Side-chain changes in a minibinder against a bacterial HIT domain-containing protein

The target is a bacterial HIT domain-containing protein.

Target sequence: MDQACLLCDPVRAGADLFRIQVWEDGLWRLSTTLFGAIPGFSYLEPKRHIPHLTDLDGPEAATFGPIMAKVTSALRAATGASLVYVYVFGGGIPHLHVHLAPHRDGDALNSDVIRGALTSEKLPSGATVMRSTEFPPRPEPELRAAADAIRAHLTS

Starting binder sequence: MHVLIHVTKKIRGGRASSSSSISLEDVLVISGIDADDDDAAKEEALELLRENFPDTFEEADEVDVVVIDDEEASLDGFIQKANEYYDER

Folding the sequences together gives this model.
């Protein structure tokens, strides 16, 4: 356990990062966001302080595939998503946390890796502008309902 | 000349956590700036963007401005750079 690591302390992580834990086993925990544009957006992280995917070893390495399959299936089923995008960003918190984004047809996060509305326009001066404006967060009750649904799927 | 602008708006209120790390990010690239040097390009870029997109800068906590090259200003380069800023979280 690293005392400086926010994710090593799930109570503090929930408060500071606006997340709620929806599932755990002996090695892994799954938390769902309470602030963001995608209901059911979740983070899968090992309980052990493993900074990066390249450091994954031991029983965590052995269980990663099965656990990914289990949690992504639960996310898809619970949210009605057509697929679940999986990526690892967040280098500012060096404790492995896999981003899991449920995706329904027409959702803004699709083929692009950015999390904002992408627009392009020409100004009166003749200059051109590309913008990525982060999507506004969904109401917290909607995000909590998604988290509750995910928890129910993983405890059934 | 091409100028990239990164605007950060820290989220305040909600739960009573003073250590919240949540923020909203906007990334802009403006092209077609004709200026004598990087500092002049940055100043013109901010002037144009504040005039045309005032909501973007309203209550901004941080505004970072950098001159970038043609490849960085392409659609693919822009998407890559925007994702790098989002990855910081």
């Amino acid at each position: 356990m690293d005392q400086a690591c926010l994710l090593c302390d799930p109570v503090r992580a929930g408060a500071d990062l606006f997340r709620i834990q929806v599932w755990e086993d002996g090695l892994w925990r799954l938390s769902t966001t309470l602030f963001g544009a995608i209901p059911g957006f979740s983070y899968l992280e090992p309980k052990r302080h493993i900074p990066h995917l390249t450091d994954l070893d031991g029983p965590e390495a052995a269980t990663f595939g099965p656990i990914m399959a289990k949690v992504t299936s639960a996310l898809r089923a619970a949210t009605g998503a057509s697929l679940v995008y999986v990526y690892v960003f967040g280098g500012g918190i060096p404790h492995l946390h896999v981003h899991l984004a449920p995706h329904r047809d027409g959702d803004a996060l699709n083929s692009d890796v950015i999390r904002g509305a992408l627009t392009s326009e020409k100004l009166p001066s003749g200059a051109t502008v590309m913008r990525s404006t982060e999507f506004p967060p969904r109401p917290e009750p909607e995000l909590r309902a998604a988290a509750d649904a995910i928890r129910a799927h993983l405890t059934s | 000349m091409h100028v990239l602008i990164h605007v950060t708006k820290k989220i305040r209120g909600g739960r009573a956590s003073s250590s919240s790390s949540i923020s909203l990010e906007d990334v802009l690239v403006i092209s077609g700036i004709d200026a004598d040097d990087d500092d002049a390009a940055k100043e013109e870029a901010l002037e144009l963007l504040r005039e045309n997109f005032p909501d973007t800068f309203e209550e901004a906590d941080e505004v970072d401005v950098v001159v970038i090259d043609d490849e960085e200003a392409s659609l693919d380069g822009f998407i890559q750079k925007a994702n790098e800023y989002y990855d910081e979280r």

All structures and binding outcomes below are computed by a prediction model rather than measured.

Trial 1. Ser17Asp with Asp26Asn ranks about level with the parent sequence, which stays in place. Binder Ser17, in a loop, only grazes target Asp16, and aspartate there finds no steady partner. In the binder's second strand, Asn26 still rests on target Thr133 and now hydrogen bonds to it, but loses the bond Asp26 made to the backbone of target Glu134. This looks like an even exchange of polar contacts.

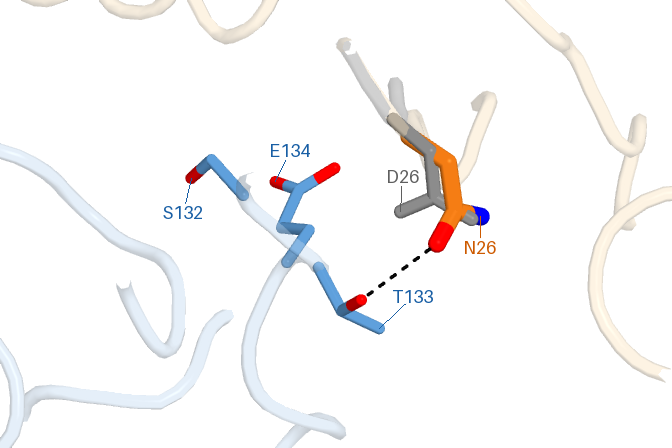
Asp26Asn beside target Ser132, Thr133 and Glu134, with the old side chain gray, the new one orange and target residues blue, as in all close-ups. Throughout, dashed lines are the polar contacts of just the one model drawn; the discussion ignores those that don't recur across predictions.

Trial 2. The calculation is about indifferent to Phe53Tyr, and it is not kept. This binder loop residue lies against target Glu121, Leu123, Val129 and Arg131. Tyrosine preserves all four contacts and adds a hydrogen bond to Glu121. A bond near solvent often just replaces one to water, which may be why it earns nothing here.

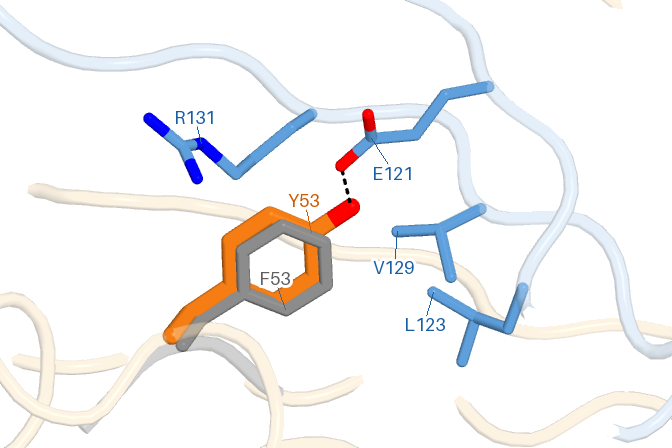
Phe53Tyr among target Glu121, Leu123, Val129 and Arg131.

Trial 3. Ser17Glu leaves the ranking essentially unchanged, and the parent sequence stands. Like aspartate before it, glutamate in this loop makes no lasting contact with the target. Elsewhere, binder Asp87 loses its backbone hydrogen bond with target Gly90, at no evident cost.

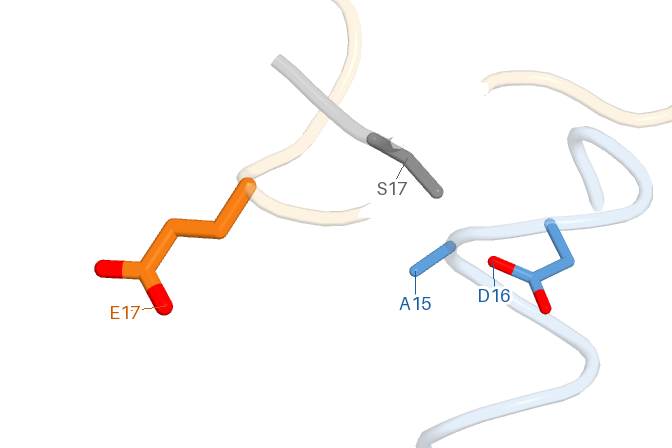
Ser17Glu near target Ala15 and Asp16.

Trial 4. Ser20Gly is roughly equivalent by the score and is set aside. In the same binder loop, serine brushes target Asp16 and Phe18, while glycine brushes only Phe18. With so little contact to begin with, removing the side chain probably gives up very little.

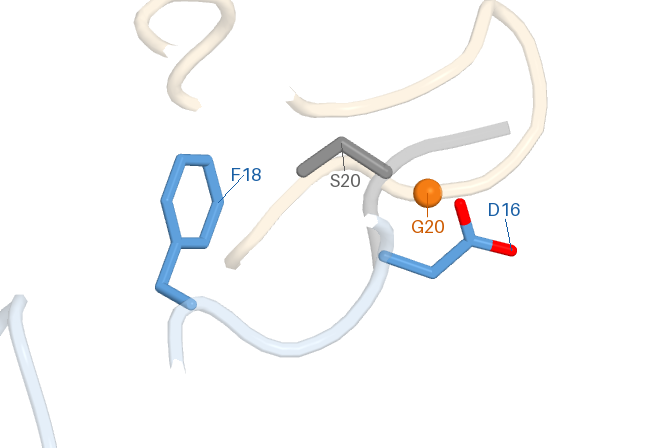
Ser20Gly near target Asp16 and Phe18.

Trial 5. With Asn83Lys the ranking again hardly moves, so the parent sequence is retained. Asn83, in the binder's second helix, sits at the fringe of target Val113 and Ile114. Lysine comes near target Asp112, but forms no salt bridge despite the opposite charges. The backbone bond between binder Asp87 and target Gly90 also drops out.

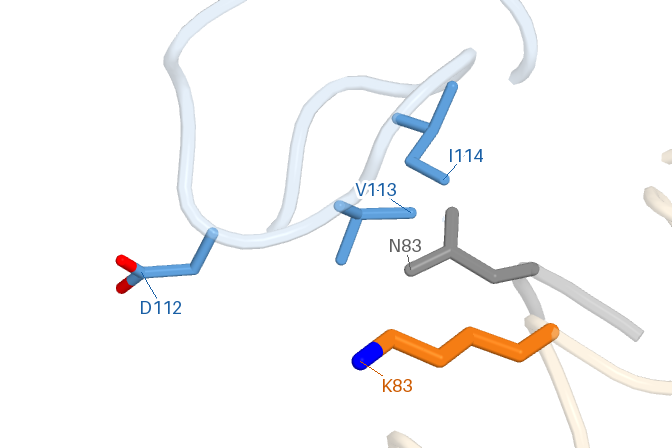
Asn83Lys near target Asp112, Val113 and Ile114.

Trial 6. Leu28Lys, Ile30Trp and Phe53Tyr together rank far worse and are discarded. The model cannot place this variant reliably, so there are no new contacts to read. In the parent sequence, strand residue Leu28 lies on target Arg131, and Ile30 on target Ala127 and Val129. Tyr53 is tolerated alone, so suspicion falls on the other two: lysine would bring positive charge to an arginine, and tryptophan may be too bulky. Their effects cannot be separated.

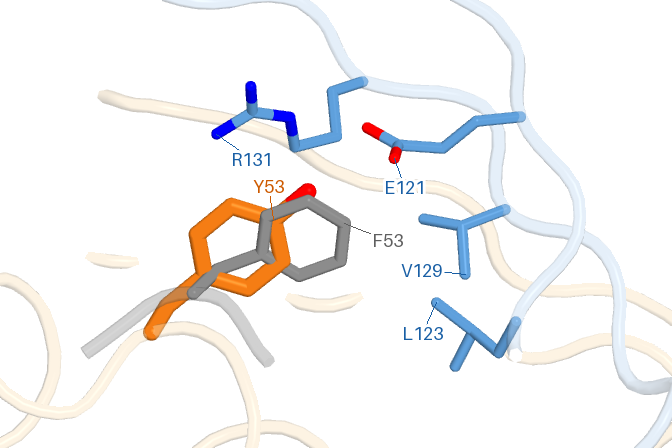
Phe53Tyr with target Glu121, Leu123, Val129 and Arg131, the variant superimposed on the parent's pose.

Trial 7. The calculation disfavors Leu49Glu with Phe78Arg, and neither is kept. In the binder's first helix, position 49 trades packing on target Val129 for a salt bridge with target Arg131. In the second helix, Phe78 covers target Leu118, Met130, Arg131 and Ser132, whereas arginine retains only Met130. Binder Val29 and Ile30 also lose some packing. The new ion pair apparently does not repay the lost nonpolar surface, though either substitution could be responsible.

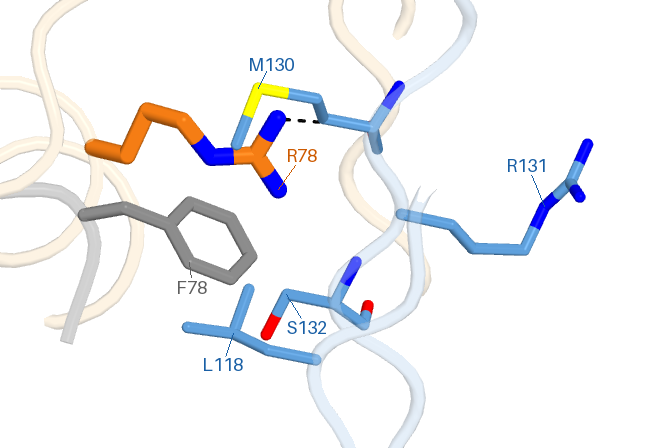
Phe78Arg with target Leu118, Met130, Arg131 and Ser132.

Trial 8. Ser31Thr plus Tyr86Asp is inferior by the score and is dropped. Strand position 31 keeps its backbone hydrogen bond with target Thr128. Tyr86, in the binder's second helix, packs against target Ile114 and Arg115 and hydrogen bonds to Arg115 and Ser132. Aspartate loses all of this and puts negative charge near target Glu134. That makes it the likelier cause, although it is not tested alone.

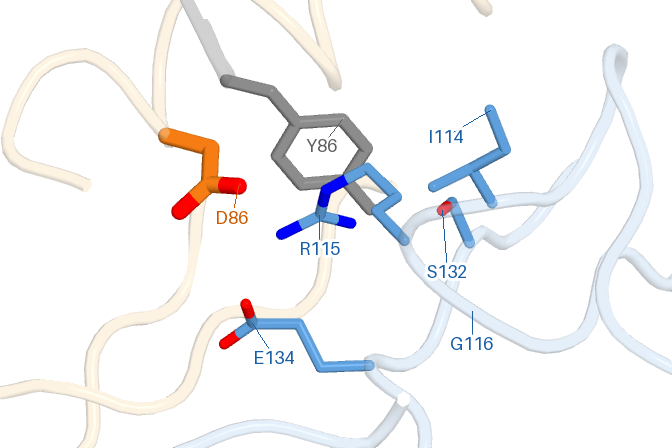
Tyr86Asp with target Ile114, Arg115, Gly116, Ser132 and Glu134.

Trial 9. Asp26Phe, Val27Tyr and Ala73Met are strongly disfavored as a set, and the parent sequence remains. No dependable binding arrangement emerges. In the parent sequence, Asp26 contacts target Thr133 and Glu134, Val27 pairs backbone to backbone with target Ser132, and loop residue Ala73 just reaches target Met130. All three replacements are larger, and two adjacent aromatic rings might disrupt the strand pairing, but that is only an inference.

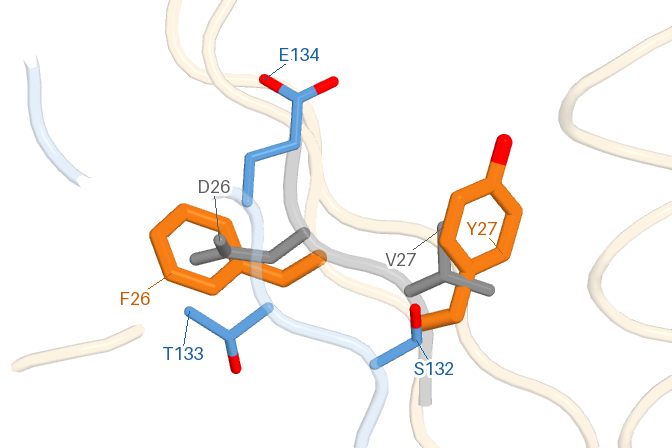
Val27Tyr and Asp26Phe beside target Ser132, Thr133 and Glu134.

Trial 10. Ser19Val with Val67Ile ranks about the same and is not adopted. Position 19 is in a binder loop and position 67 in its third strand. Neither holds a contact with the target before or after, so the added hydrophobic bulk has nothing there to engage.

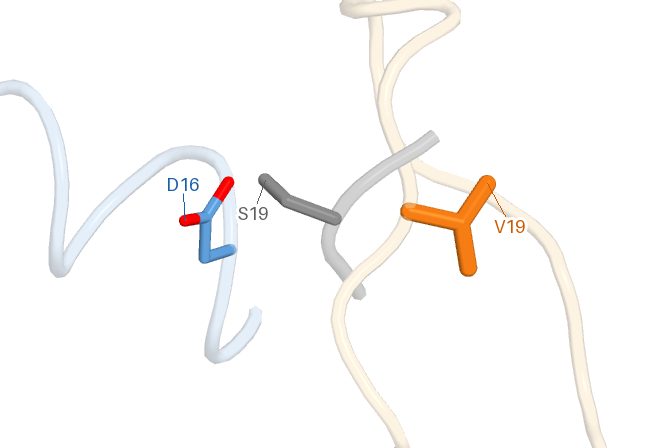
Ser19Val near target Asp16.

Trial 11. Ile22Leu and Ala82Gly together are neither favored nor disfavored, leaving the parent sequence as it is. Leucine at binder loop position 22 keeps the packing on target Phe18 and Phe35 but lets go of target Leu17, a contact that seems dispensable. In the second helix, position 82 merely swaps a glancing contact with target Ser132 for one with Arg115.

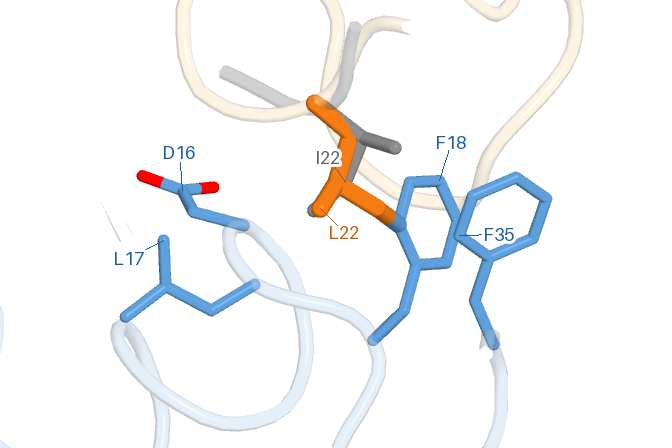
Ile22Leu with target Asp16, Leu17, Phe18 and Phe35.

Trial 12. Ser21Arg with Val29Asn comes out about even by the score and is not carried forward. Binder loop residue Ser21 hardly reaches the target. Arginine packs on target Leu6 and gains a backbone bond with target Asp16, but approaches the like-charged target Arg12, so gains and costs may cancel. In the strand, Asn29 keeps both the backbone bond and the packing that Val29 has with target Met130.

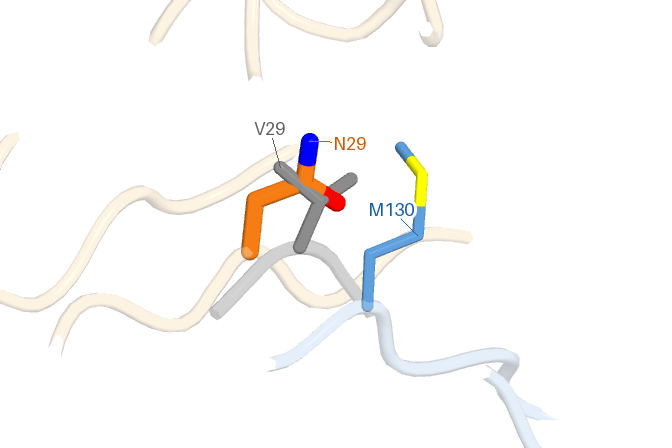
Val29Asn against target Met130.

Trial 13. Leu75Tyr ranks better and becomes the parent sequence. Leucine, in the binder's second helix, only skims target Leu118 and Met130. The longer tyrosine reaches target Asp112 and hydrogen bonds to it, a natural pairing of hydroxyl and carboxylate. Binder Leu24 also gains packing on target Pro137, Ala82 on target Val113, and Tyr86 bonds to the backbone of target Glu134, while Ile22 leaves target Leu17. The substitution earns the credit, though part of the benefit may be indirect.

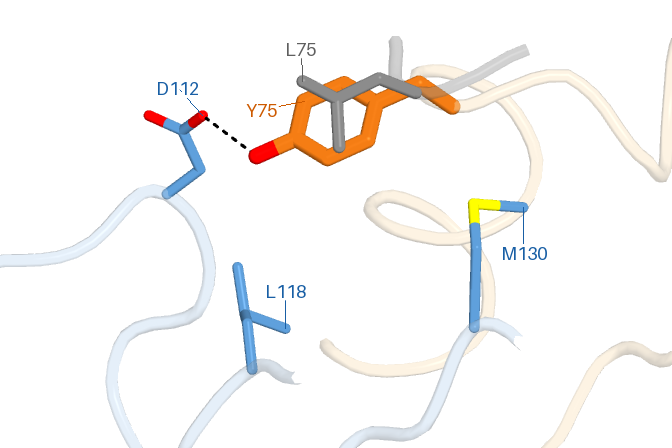
Leu75Tyr with target Asp112, Leu118 and Met130.

Trial 14. Val29Ala is inferior by the score, so the Tyr75 design stays. The strand's backbone bond with target Met130 survives, but alanine is too short to pack on that residue, as valine and asparagine do. Binder Ala82 and Asn83 also lose contact with target Val113, and Leu24 with target Pro137. Lost packing plausibly explains the decline in this background.

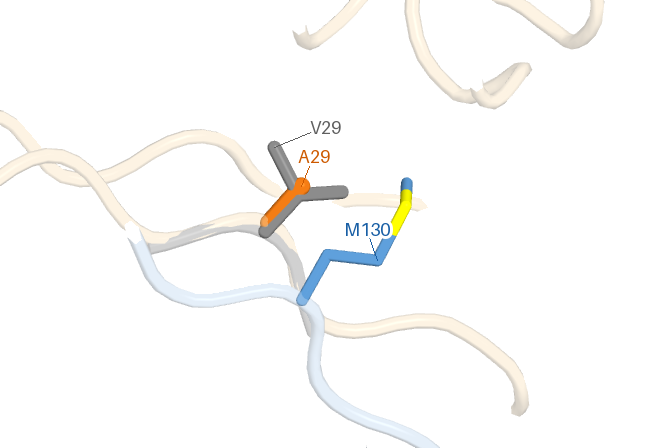
Val29Ala against target Met130.

Trial 15. Leu28Val also ranks worse and is rejected. Both side chains at this binder strand position pack on target Arg131, so the local contact does not explain the result. Elsewhere, binder Ile30 loses target Ala127, Leu49 loses target Val129, and Leu24 loses target Pro137. The shorter, beta-branched valine may subtly change how the binder sits.

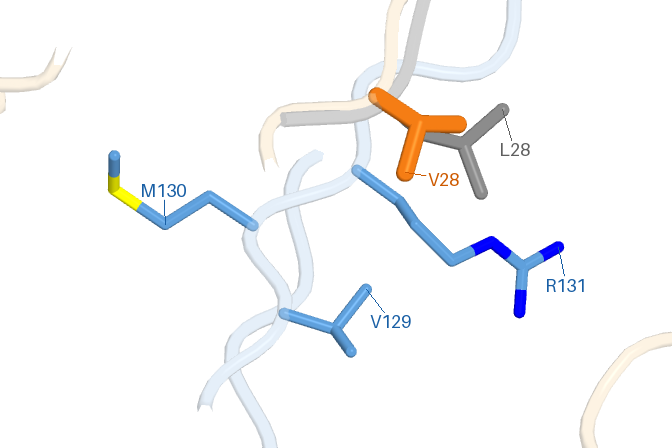
Leu28Val beside target Val129, Met130 and Arg131.

Trial 16. The calculation favors Val29Ala, Phe53Tyr and Ala82Val together, and all three enter the parent sequence. Ala29 again keeps only its backbone bond with target Met130. Tyr53 hydrogen bonds to target Glu121 but leaves Leu123. In the second helix, Val82 adds packing on target Ser132 to that on Val113, and binder Tyr86 gains a bond to the backbone of target Thr133. Alone, Ala29 is unfavorable and Tyr53 neutral on an earlier parent. Val82 is therefore a tempting explanation, but it is never isolated and the effects may depend on one another.

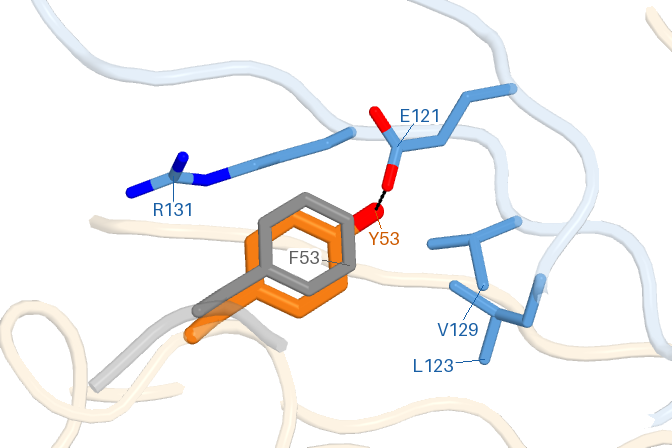
Phe53Tyr with target Glu121, Leu123, Val129 and Arg131.

Trial 17. Ser21Lys with Ile22Pro is superior by the score, and both are kept. Lys21 makes only a faint contact with target Phe18, where serine has no steady partner, and Pro22 packs on target Phe18 and Phe35 just as isoleucine does. These contacts do little to explain the gain. Proline may stiffen the binder loop in a useful shape, but neither substitution is tested alone.

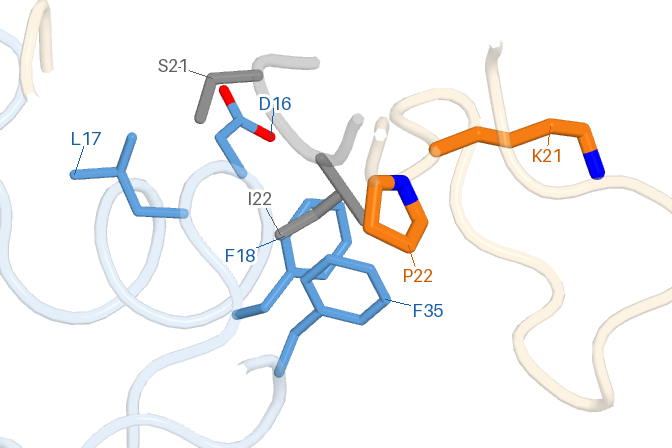
Ile22Pro and Ser21Lys with target Asp16, Leu17, Phe18 and Phe35.

The best design overall is the one from trial 17, carrying Ser21Lys, Ile22Pro, Val29Ala, Phe53Tyr, Leu75Tyr and Ala82Val. It ranks far better than the starting design, and its interface is predicted with confidence.

Final binder sequence: MHVLIHVTKKIRGGRASSSSKPSLEDVLAISGIDADDDDAAKEEALELLRENYPDTFEEADEVDVVVIDDEEASYDGFIQKVNEYYDER

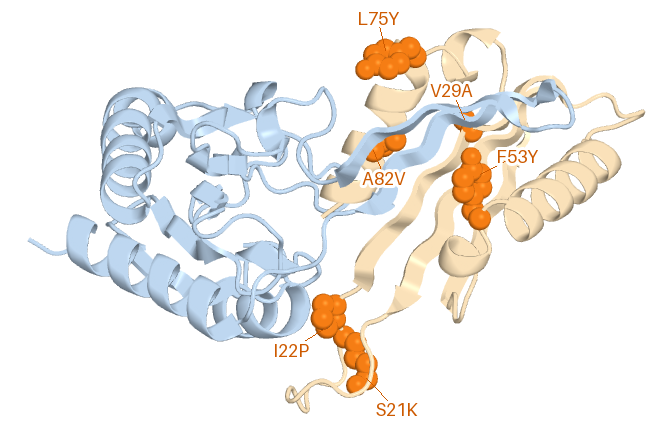
The whole final complex, with the target pale blue, the binder pale orange and side chains that differ from the start as orange spheres.

For this target, the predictions favor a binder strand whose positions 25, 27, 29 and 31 pair through the backbone with target Glu134, Ser132, Met130 and Thr128. Around it they favor nonpolar packing: binder Leu28 on target Arg131, Ile30 and Leu49 on target Val129, and an aromatic ring at 53. Binder position 22 suits a nonpolar residue against target Phe18 and Phe35, with Leu24 also covering Phe35.

From the second helix, the predictions favor a tyrosine at 75 reaching target Asp112, a phenylalanine at 78 over target Leu118 and Met130, and a tyrosine at 86 that both packs and hydrogen bonds around target Arg115 and Ser132. Valine at 82 fits against target Val113. In the final model, binder residues 87 to 89 add bonds to target Gly90, Gly92 and Arg115, though they are never varied.

The predictions argue against shortening binder Leu28, or trimming Val29 on its own. They also disfavor combinations that crowd the pairing strand with large rings or put charges in place of the packing residues at 28, 49, 78 and 86. The substitutions tried at binder positions 17, 19, 20 and 83 make little predicted difference.